# An antibody interface with muconolactone Delta-isomerase

An acidic, irregular protein surface poses a chemical problem: carboxylates and backbone groups that give up water on binding need new partners, while nearby nonpolar patches need a close fit. This site on muconolactone Delta-isomerase from Actinomycetes combines a glutamate-bearing loop, the start of a helix and a neighboring turn. All structures and binding changes here are a computer model's estimates, and none has been measured.

Target sequence: MLFIARMTVEFSESLSPEEIREYQQREKAYSAALQEKGIMKAIWRVAGQYSNYSIYNVRDHDHLHEIMTGFPMFQYMDIKIEPLSRHPNALHYYFQE

Starting antibody Fv: VH: EVQLVESGGGLVQPKGSLKLSCATSGFTFSSSSMHWVRQAPGKDLEWVARILRKSNDYATYYAASVKDRITISRDDSQSMLYLEMNSLRSEDTAMYYCVRRRYTEDGQPEYFWGQGTTLTVSS VL: EIQMTQTTSSLSASLGDRVTISCRASQDIKKRLNWYQQQPDGAVKLLIYYASYLQSGVPSRFSGSGSGTDYSLTITNLEQEDIATYFCQQISNDIYTFGGGTKLEIK

Here is the predicted structure of the unmutated complex.
């Protein structure tokens, strides 16, 4: 099942730069693992913002929930999610093997 | 562009009430924590209140000088921030600023300040 | 609430000078301290966050230091545009407070 997420990060104002860097490192590792597993299919920076668009291929809604809540930064994220389906103009091998 | 436009200021009698508004545009309001800051003429900056976003249950915090008299609120569907003030005193006379904090794409803090709206409390 | 004290309310210096502005907290704020510049027209800009980190776009002649209860802002090679009022702000708990401000004037 395909989903697109828009994630916007706002840290607590009292976090130190070191704590923010630690979250960023853990987030990078988590994202890399999702990409290696074929769960995160794409991720793009919203230019000029601490936001991304990312595309997920998950088994079901419970799997999507597990993936979203597993982000190290989850408590600092506003996440907007939309389900995606195959477009009639798409080549079906782009995201499914 | 980011815009923060305060309104609703004016002349009010002591013990009166007023509701200030901040119309916002150019950013995702629902993802931002918002603040009110005030400054009496020729005086210090004073932080008044803040309200967190929905993912933090819209938690609110107030300066002791205004607690129990002031309510901060937001309407994410209209991208509006509010400050409702009751039992107004001469000490509440100030320029009131709407302030937004965000993080840049490099994770650095950034603050946007509105132009302010003036509240005058006099008899 | 945590009280923030800037004991110097006004400061005069010459162009090119080095000036230091002090800020003291009533308790340990663990470096959760911002410095702001307010121009004579009322515009406010963040200079320093977390006591010592320079905000993007701020000249490197500005620097911050301190820990615990004692903090300072240093300006080197003072320029005409640095005529402003400087405020510290603590953000260590849920209730924020500003210092009283230090007005910088050029002789």
């Amino acid at each position: 099942m395909l989903f697109i997420a828009r994630m916007t990060v706002e840290f607590s104002e009292s976090l130190s730069p070191e704590e923010i860097r630690e979250y960023q490192q853990r987030e990078k590792a988590y994202s890399a693992a999702l990409q290696e597993k074929g769960i995160m299919k794409a991720i793009w920076r919203v230019a000029g913002q601490y936001s991304n668009y990312s595309i997920y291929n998950v088994r079901d809604h419970d799997h999507l929930h597990e993936i979203m809540t597993g982000f190290p930064m989850f408590q600092y994220m506003d996440i907007k999610i939309e389900p995606l389906s195959r477009h009639p103009n798409a080549l079906h091998y782009y995201f499914q093997e | 562009e980011v815009q923060l436009v305060e309104s609703g200021g004016g002349l009010v009698q002591p013990k009166g009430s007023l509701k200030l508004s901040c119309a916002t545009s150019g950013f995702t309001f629902s993802s931002s924590s918002m603040h009110w800051v005030r400054q009496a003429p020729g005086k210090d900056l004073e932080w008044v209140a803040r309200i967190l976003r929905k993912s933090n249950d819209y938690a609110t915090y107030y300066a002791a000088s205004v607690k129990d008299r002031i309510t901060i609120s937001r309407d994410d569907s209209q991208s509006m921030l509010y400050l409702e003030m009751n039992s107004l005193r001469s000490e509440d006379t100030a320029m009131y600023y709407c302030v937004r904090r965000r993080y840049t794409e490099d994770g650095q803090p950034e603050y946007f300040w509105g132009q302010g709206t003036t509240l005058t409390v006099s008899s | 609430e945590i009280q923030m004290t800037q004991t110097t309310s006004s400061l005069s210096a010459s162009l090119g000078d080095r000036v230091t502005i002090s800020c003291r907290a009533s308790q340990d704020i663990k470096k959760r301290l911002n410095w702001y510049q307010q121009q004579p027209d009322g515009a406010v800009k963040l200079l320093i966050y977390y006591a010592s980190y320079l905000q993007s776009g701020v000249p490197s002649r500005f620097s911050g230091s301190g820990s615990g209860t004692d903090y300072s802002l240093t300006i080197t090679n003072l320029e005409q545009e640095d005529i402003a009022t400087y405020f510290c702000q603590q953000i260590s708990n849920d209730i924020y407070t500003f210092g009283g401000g230090t007005k910088l004037e050029i002789k």

Numbering is sequential along each chain. Antibody residues are marked heavy or light, and unmarked residues belong to the target. Each trial modifies the parent, the best design so far.

## The rim and the acidic loop

Trial 1 makes heavy Ser31Gly in CDR-H1, removing a side chain that rests against Thr8 and hydrogen-bonds to Asp78. The substitution is predicted to be neutral, and the parent stays. Glycine only grazes Glu10 and Asp78, but heavy Ser30 picks up a bond to Asp78, which may compensate.

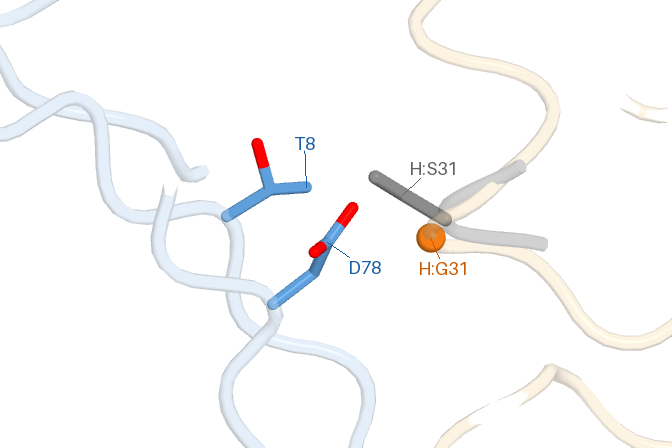
Heavy Ser31Gly near Thr8 and Asp78, with the old side chain gray, the new one orange and target residues blue. Throughout, dashed lines are the polar contacts of just the one model drawn; the discussion ignores those that don't recur across predictions.

Trial 2 combines heavy Ser30Leu, heavy Ser31Lys and light Tyr53Trp. The serines bond to Lys80 and Asp78, respectively, while the tyrosine lies against Pro17 and bonds to Glu18. The variant scores below the parent and is discarded. No reliable pose emerges, so the contacts cannot explain the loss.

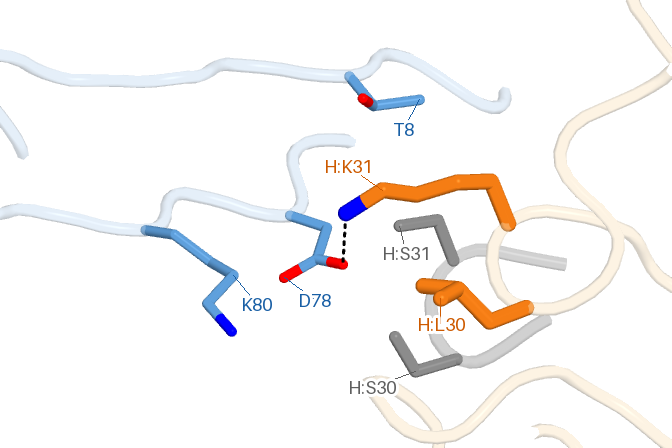
Heavy Ser31Lys and Ser30Leu near Thr8, Asp78 and Lys80.

Trial 3 introduces heavy Ser33Lys, heavy Tyr111Lys and light Tyr53Leu. The serine hydrogen-bonds to Glu10, heavy Tyr111 just reaches Glu13, and the light tyrosine contacts Pro17 and Glu18. Predicted binding is essentially unchanged, so none is retained. Heavy Lys111 forms a salt bridge with Glu13, but the side-chain bonds to Glu10 and Glu18 disappear from the other positions. Gains and losses may cancel.

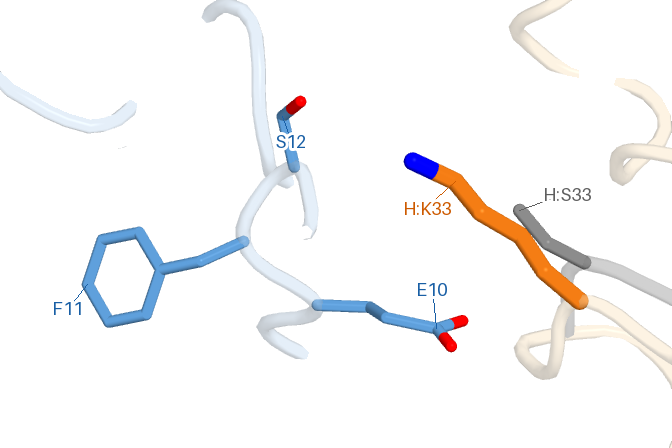
Heavy Ser33Lys beside Glu10, Phe11 and Ser12.

Trial 4 pairs heavy Tyr103Leu with light Arg32Asn. The CDR-H3 tyrosine sits against Glu10, Phe11 and Tyr50; the arginine bonds to the Ser14 backbone and pairs with Glu19. The combination is predicted to be tolerated, without displacing the parent. Leucine covers the same residues, suggesting that nonpolar bulk suffices there. Asparagine still touches Ser14 but loses the polar interactions.

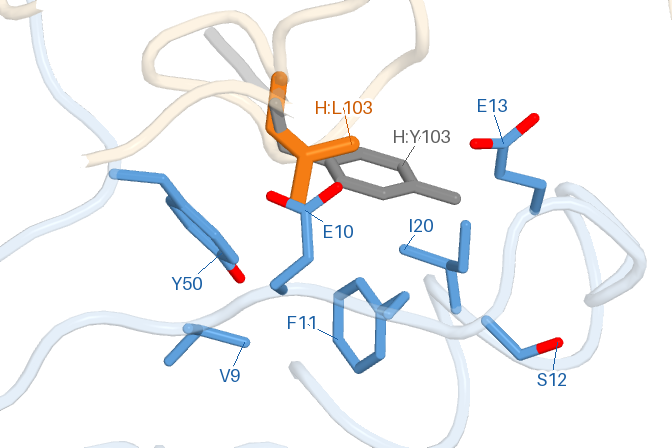
Heavy Tyr103Leu among Glu10, Phe11, Ile20 and Tyr50.

Trial 5 takes heavy Tyr111Lys alone, replacing the ring that skims Glu13. It is predicted to stabilize the complex and becomes the parent. The flexible, positively charged lysine makes a salt bridge with Glu13, apparently outweighing a lost bridge between heavy Arg53 and Glu10. This suggests that its companions in trial 3 together masked its benefit.

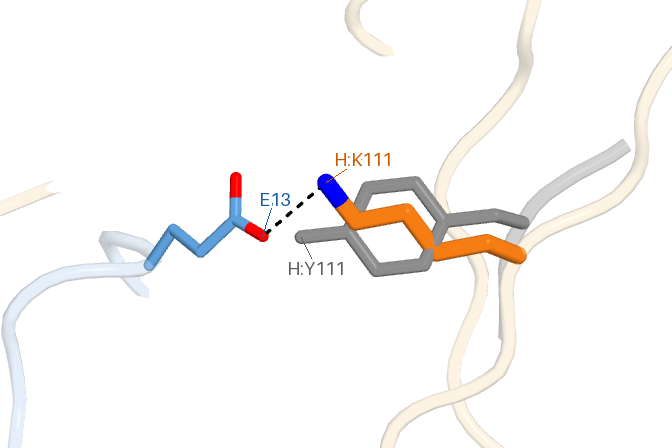
Heavy Tyr111Lys beside Glu13.

Trial 6 makes heavy Ser32Lys and Arg101His. The serine scarcely meets Glu10, whereas the arginine now bridges Glu10 and Glu13 and bonds to the Phe11 backbone. The variant scores level with the parent and is set aside. Lysine lies against Glu10, and heavy His101 and His35 hydrogen-bond to Glu13. The arginine's salt bridges thus seem replaceable.

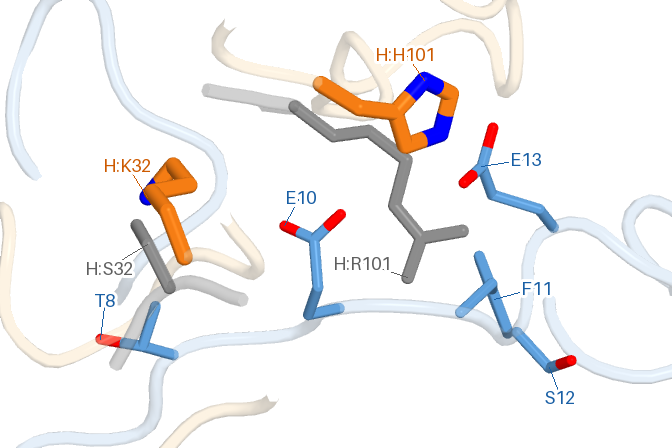
Heavy Arg101His and Ser32Lys near Glu10, Phe11 and Glu13.

## The heavy-chain loops across the site

Trial 7 changes CDR-H3 with heavy Tyr103Phe, Asp106Gly and Gly107Arg. The tyrosine contacts Glu10, Phe11 and Tyr50 and bonds to the Phe11 backbone. The aspartate lies marginally against Gln24, and the glycine against Ile20, Gln24 and Tyr50. Predicted binding is weaker, and the parent stays. Phenylalanine touches Phe11, Ile20 and Tyr50 but lacks the hydrogen bond, while neither of the other new residues holds a lasting contact. Moving a glycine may also alter the loop's preferred shape.

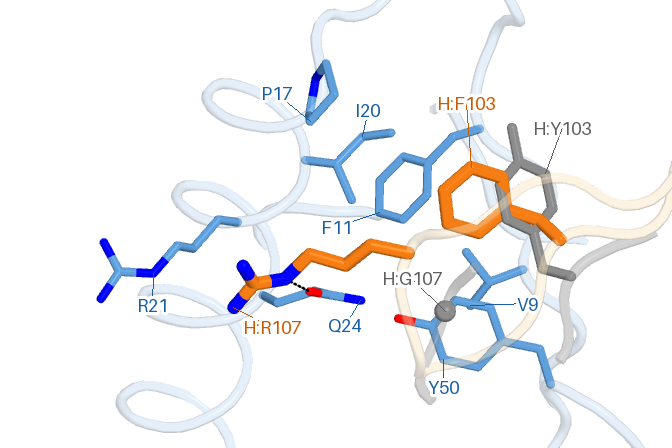
Heavy Tyr103Phe and Gly107Arg near Phe11, Ile20, Gln24 and Tyr50.

Trial 8 brings together heavy Arg53Tyr, Arg101Phe and Glu105Asp. The first arginine, in CDR-H2, touches Asp78 and bonds to the Thr8 and Tyr76 backbones; the second bridges Glu10 and Glu13. The glutamate contacts Arg45 and Gly48. This set is predicted to be advantageous, and all of it is carried forward. Tyrosine lies against Asp78, phenylalanine against Glu13, and aspartate forms a salt bridge with Arg45. Rings may cover the surface at a lower desolvation cost than arginines, although no single substitution can be credited.

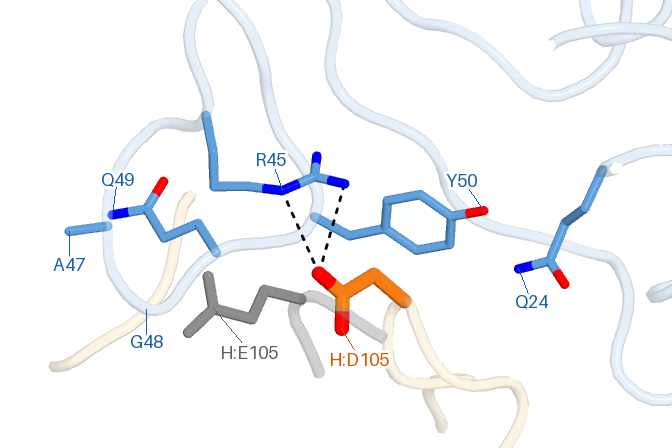
Heavy Glu105Asp near Gln24, Arg45, Gly48 and Tyr50.

Trial 9 makes heavy Ser33Ile and Thr104Asn. The serine bonds to Glu10 through both backbone and side chain, and the threonine brushes Tyr50. The pair scores above the parent and replaces it. Neither newcomer does much directly: isoleucine grazes Phe11 and Glu13, and asparagine grazes Tyr50. However, heavy Ser31 leaves Thr8 and Asp78, while hydrogen bonds form from heavy His35 to Glu13, heavy Tyr53 to the Phe11 backbone, and heavy Ser55 to Glu10. The gain probably reflects this reseating on the acidic loop.

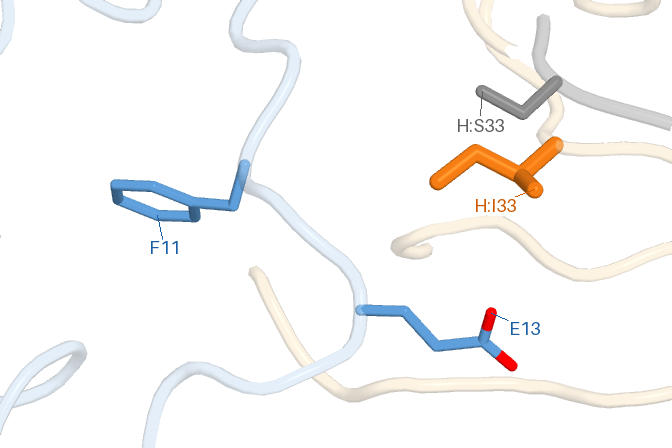
Heavy Ser33Ile near Phe11 and Glu13, with the old binder superimposed on the new pose.

## CDR-H3 at the helix face

Trial 10 combines heavy Tyr53Asn and Gly107Phe. The tyrosine now covers Glu10 and bonds to the Phe11 backbone, while the glycine remains loosely beside Ile20, Gln24 and Tyr50. The pair is predicted to be severely damaging and is dropped. Phenylalanine contacts those residues and Phe11, but asparagine hardly reaches Glu10, and heavy-chain bonds to Gly48 and Arg45 vanish. A lost ring and a displaced CDR-H3 may both contribute.

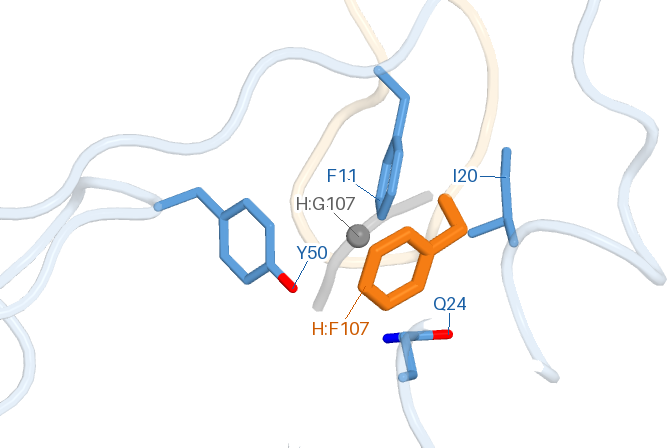
Heavy Gly107Phe among Phe11, Ile20, Gln24 and Tyr50.

Trial 11 tests heavy Gly107Arg alone, at the same loose contact with the helix. It is predicted to destabilize the complex and is not kept. Arginine lies along Ile20 and Arg21 and bonds to Gln24, yet heavy His35, Tyr53 and Ser55 lose their bonds to the acidic loop. Glycine's small size or backbone freedom may be what permits the parent's fit.

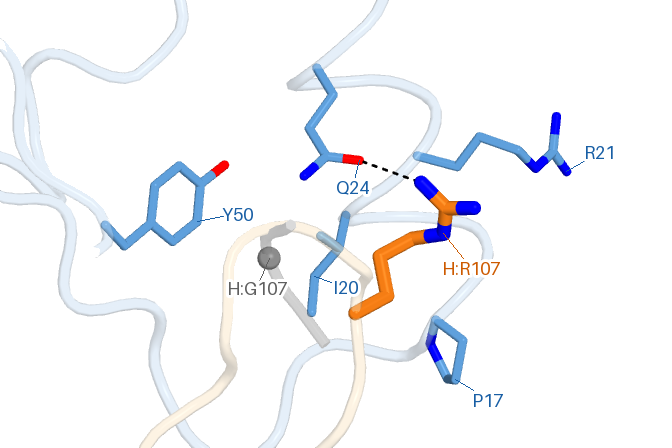
Heavy Gly107Arg beside Ile20, Arg21 and Gln24.

Trial 12 makes heavy Asn104Glu, where the amide only skims Tyr50. The variant scores below the parent, which is retained. Glutamate makes little contact with Gln24 or Tyr50, so local interactions explain little. The same bonds to the acidic loop disappear as in trial 11, and heavy Ser31 returns to Thr8 and Asp78, suggesting a shift in the whole pose.

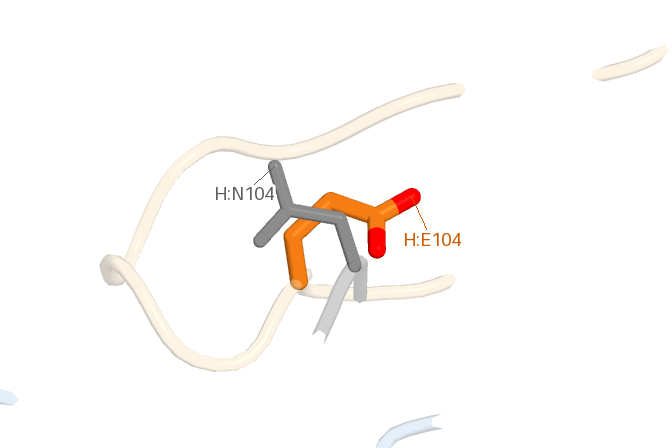
Heavy Asn104Glu, with no target residue near enough to be drawn.

## Partners of Glu10 and Glu13

Trial 13 restores starting residues through heavy Tyr53Arg and Lys111Tyr. The tyrosine engages Glu10 and Phe11, and the lysine pairs with Glu13. Predicted binding weakens, so the parent stands. Arginine bonds to the Glu10 and Phe11 backbones, and the restored tyrosine offers Glu13 a neutral hydrogen bond. Heavy Arg50 gains a bridge to Glu13, but apparently cannot compensate. Losing the lysine is a plausible cause, consistent with trial 5.

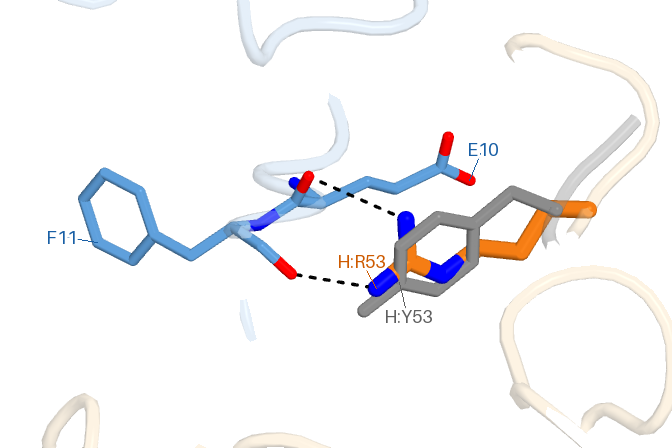
Heavy Tyr53Arg beside Glu10 and Phe11.

Trial 14 introduces heavy Phe27His, Phe101Arg and Gly107Val. The phenylalanines rest against Gln49 and Glu13, respectively, and the glycine just meets Ile20, Gln24 and Tyr50. The combination is predicted to be damaging and is discarded. Arginine recovers its bridges to Glu10 and Glu13, and valine contacts Phe11 and Tyr50. However, histidine recedes from Gln49, and bonds from heavy Tyr53 to Phe11 and heavy Ser55 to Glu10 are lost. Replacing the glycine may again disturb the fit, though it is not isolated here.

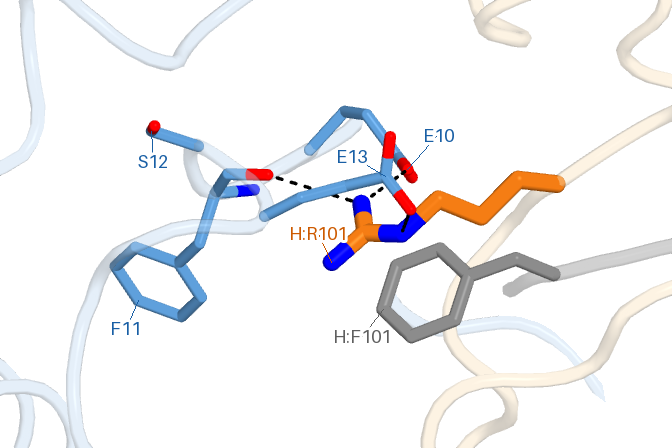
Heavy Phe101Arg near Glu10, Phe11 and Glu13.

## CDR-H3 between Gln24 and the Gly48 turn

Trial 15 makes heavy Ser55Pro, Arg102Lys and Gly107Met. The serine bonds to Glu10, the arginine bonds to the Gly48 backbone, and the glycine lightly contacts the helix and Tyr50. The variant scores far below the parent and goes no further. Proline touches Asp78, lysine turns to pair with Glu10, and methionine lies against Phe11, Ile20 and Tyr50. Heavy Asp105 also loses its hold on Arg45 and Gly48, so the new contacts seem to come at the expense of anchoring to the turn.

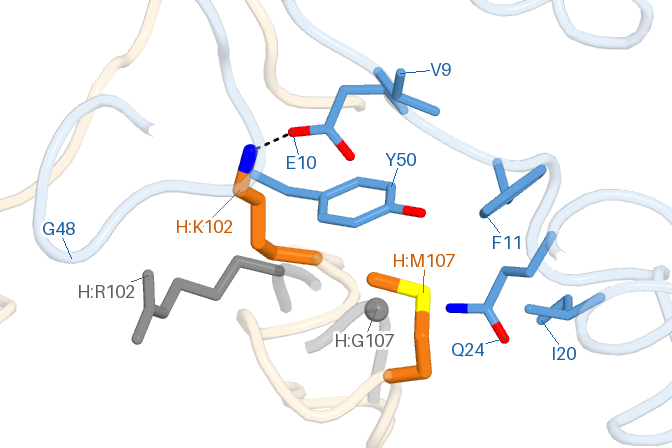
Heavy Gly107Met and Arg102Lys near Glu10, Phe11, Ile20, Gly48 and Tyr50.

Trial 16 makes heavy Asp106Leu, at a residue whose backbone bonds to Gln24. Predicted binding is weaker, and the aspartate stays. Leucine only brushes Gln24, and bonds from heavy Tyr53, Ser55 and Arg102 also disappear. Aspartate may help shape the loop, since a side chain can govern a backbone contact indirectly.

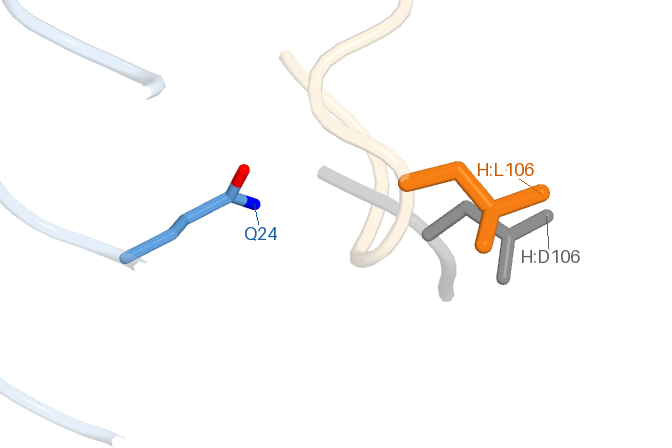
Heavy Asp106Leu beside Gln24.

Trial 17 makes heavy Asp105Glu, restoring the starting residue. The aspartate bonds to Arg45 through its backbone and lies against Gly48 and Gln49. The substitution is predicted to be advantageous and is kept. Glutamate preserves these contacts and adds a hydrogen bond to the Gly48 backbone, probably through its longer reach. The gain in trial 8 may therefore have come from the aromatic substitutions, although the background has since changed.

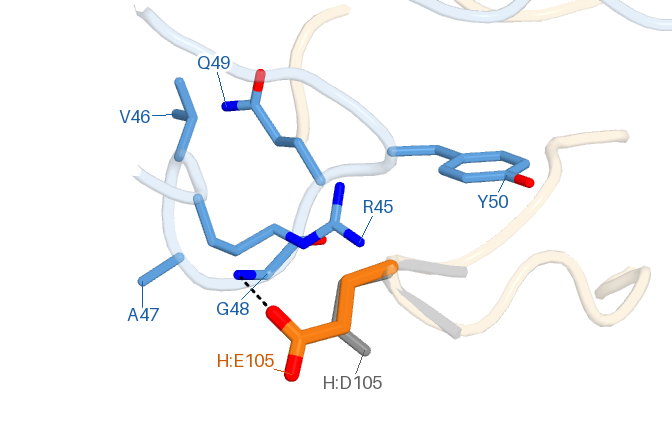
Heavy Asp105Glu beside Arg45, Gly48 and Gln49.

## The assembled interface

The design from trial 17 is the best overall, with a confidently modelled interface and predicted binding far stronger than at the start. It carries heavy Ser33Ile, Arg53Tyr, Arg101Phe, Thr104Asn and Tyr111Lys, with the light chain unchanged.

Final antibody Fv: VH: EVQLVESGGGLVQPKGSLKLSCATSGFTFSSSIMHWVRQAPGKDLEWVARILYKSNDYATYYAASVKDRITISRDDSQSMLYLEMNSLRSEDTAMYYCVRFRYNEDGQPEKFWGQGTTLTVSS VL: EIQMTQTTSSLSASLGDRVTISCRASQDIKKRLNWYQQQPDGAVKLLIYYASYLQSGVPSRFSGSGSGTDYSLTITNLEQEDIATYFCQQISNDIYTFGGGTKLEIK

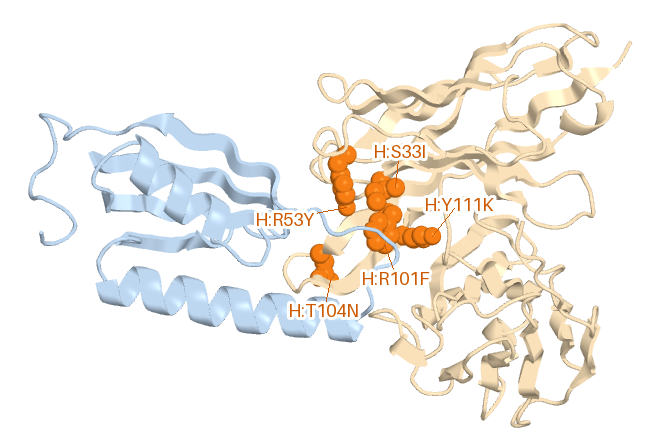
The whole final complex, with the target pale blue, the binder pale orange and side chains that differ from the start as orange spheres.

The predictions favor surrounding the acidic loop with mixed chemistry. Glu13 takes a positive charge from heavy Lys111, hydrogen bonds from heavy His35 and light Tyr96, and nonpolar cover from heavy Phe101 and light Ile91. Heavy Tyr53 and Ser55 supply a ring and hydroxyls for Glu10 and Phe11. Heavy Ile33 and Asn104, adopted together, appear to support this pose indirectly.

At the Gly48 turn, the model prefers the long polar side chains of heavy Arg102 and Glu105. Heavy position 103 suits a bulky, largely nonpolar residue against Phe11, and light-chain tyrosines cover Pro17.

The predictions disfavor leucine at heavy 106, glutamate at heavy 104 and replacement of heavy Gly107: every variant lacking that glycine scores below its parent. Added packing or salt bridges are best avoided when they cost the hydrogen bonds that seat the antibody on the acidic loop and the turn.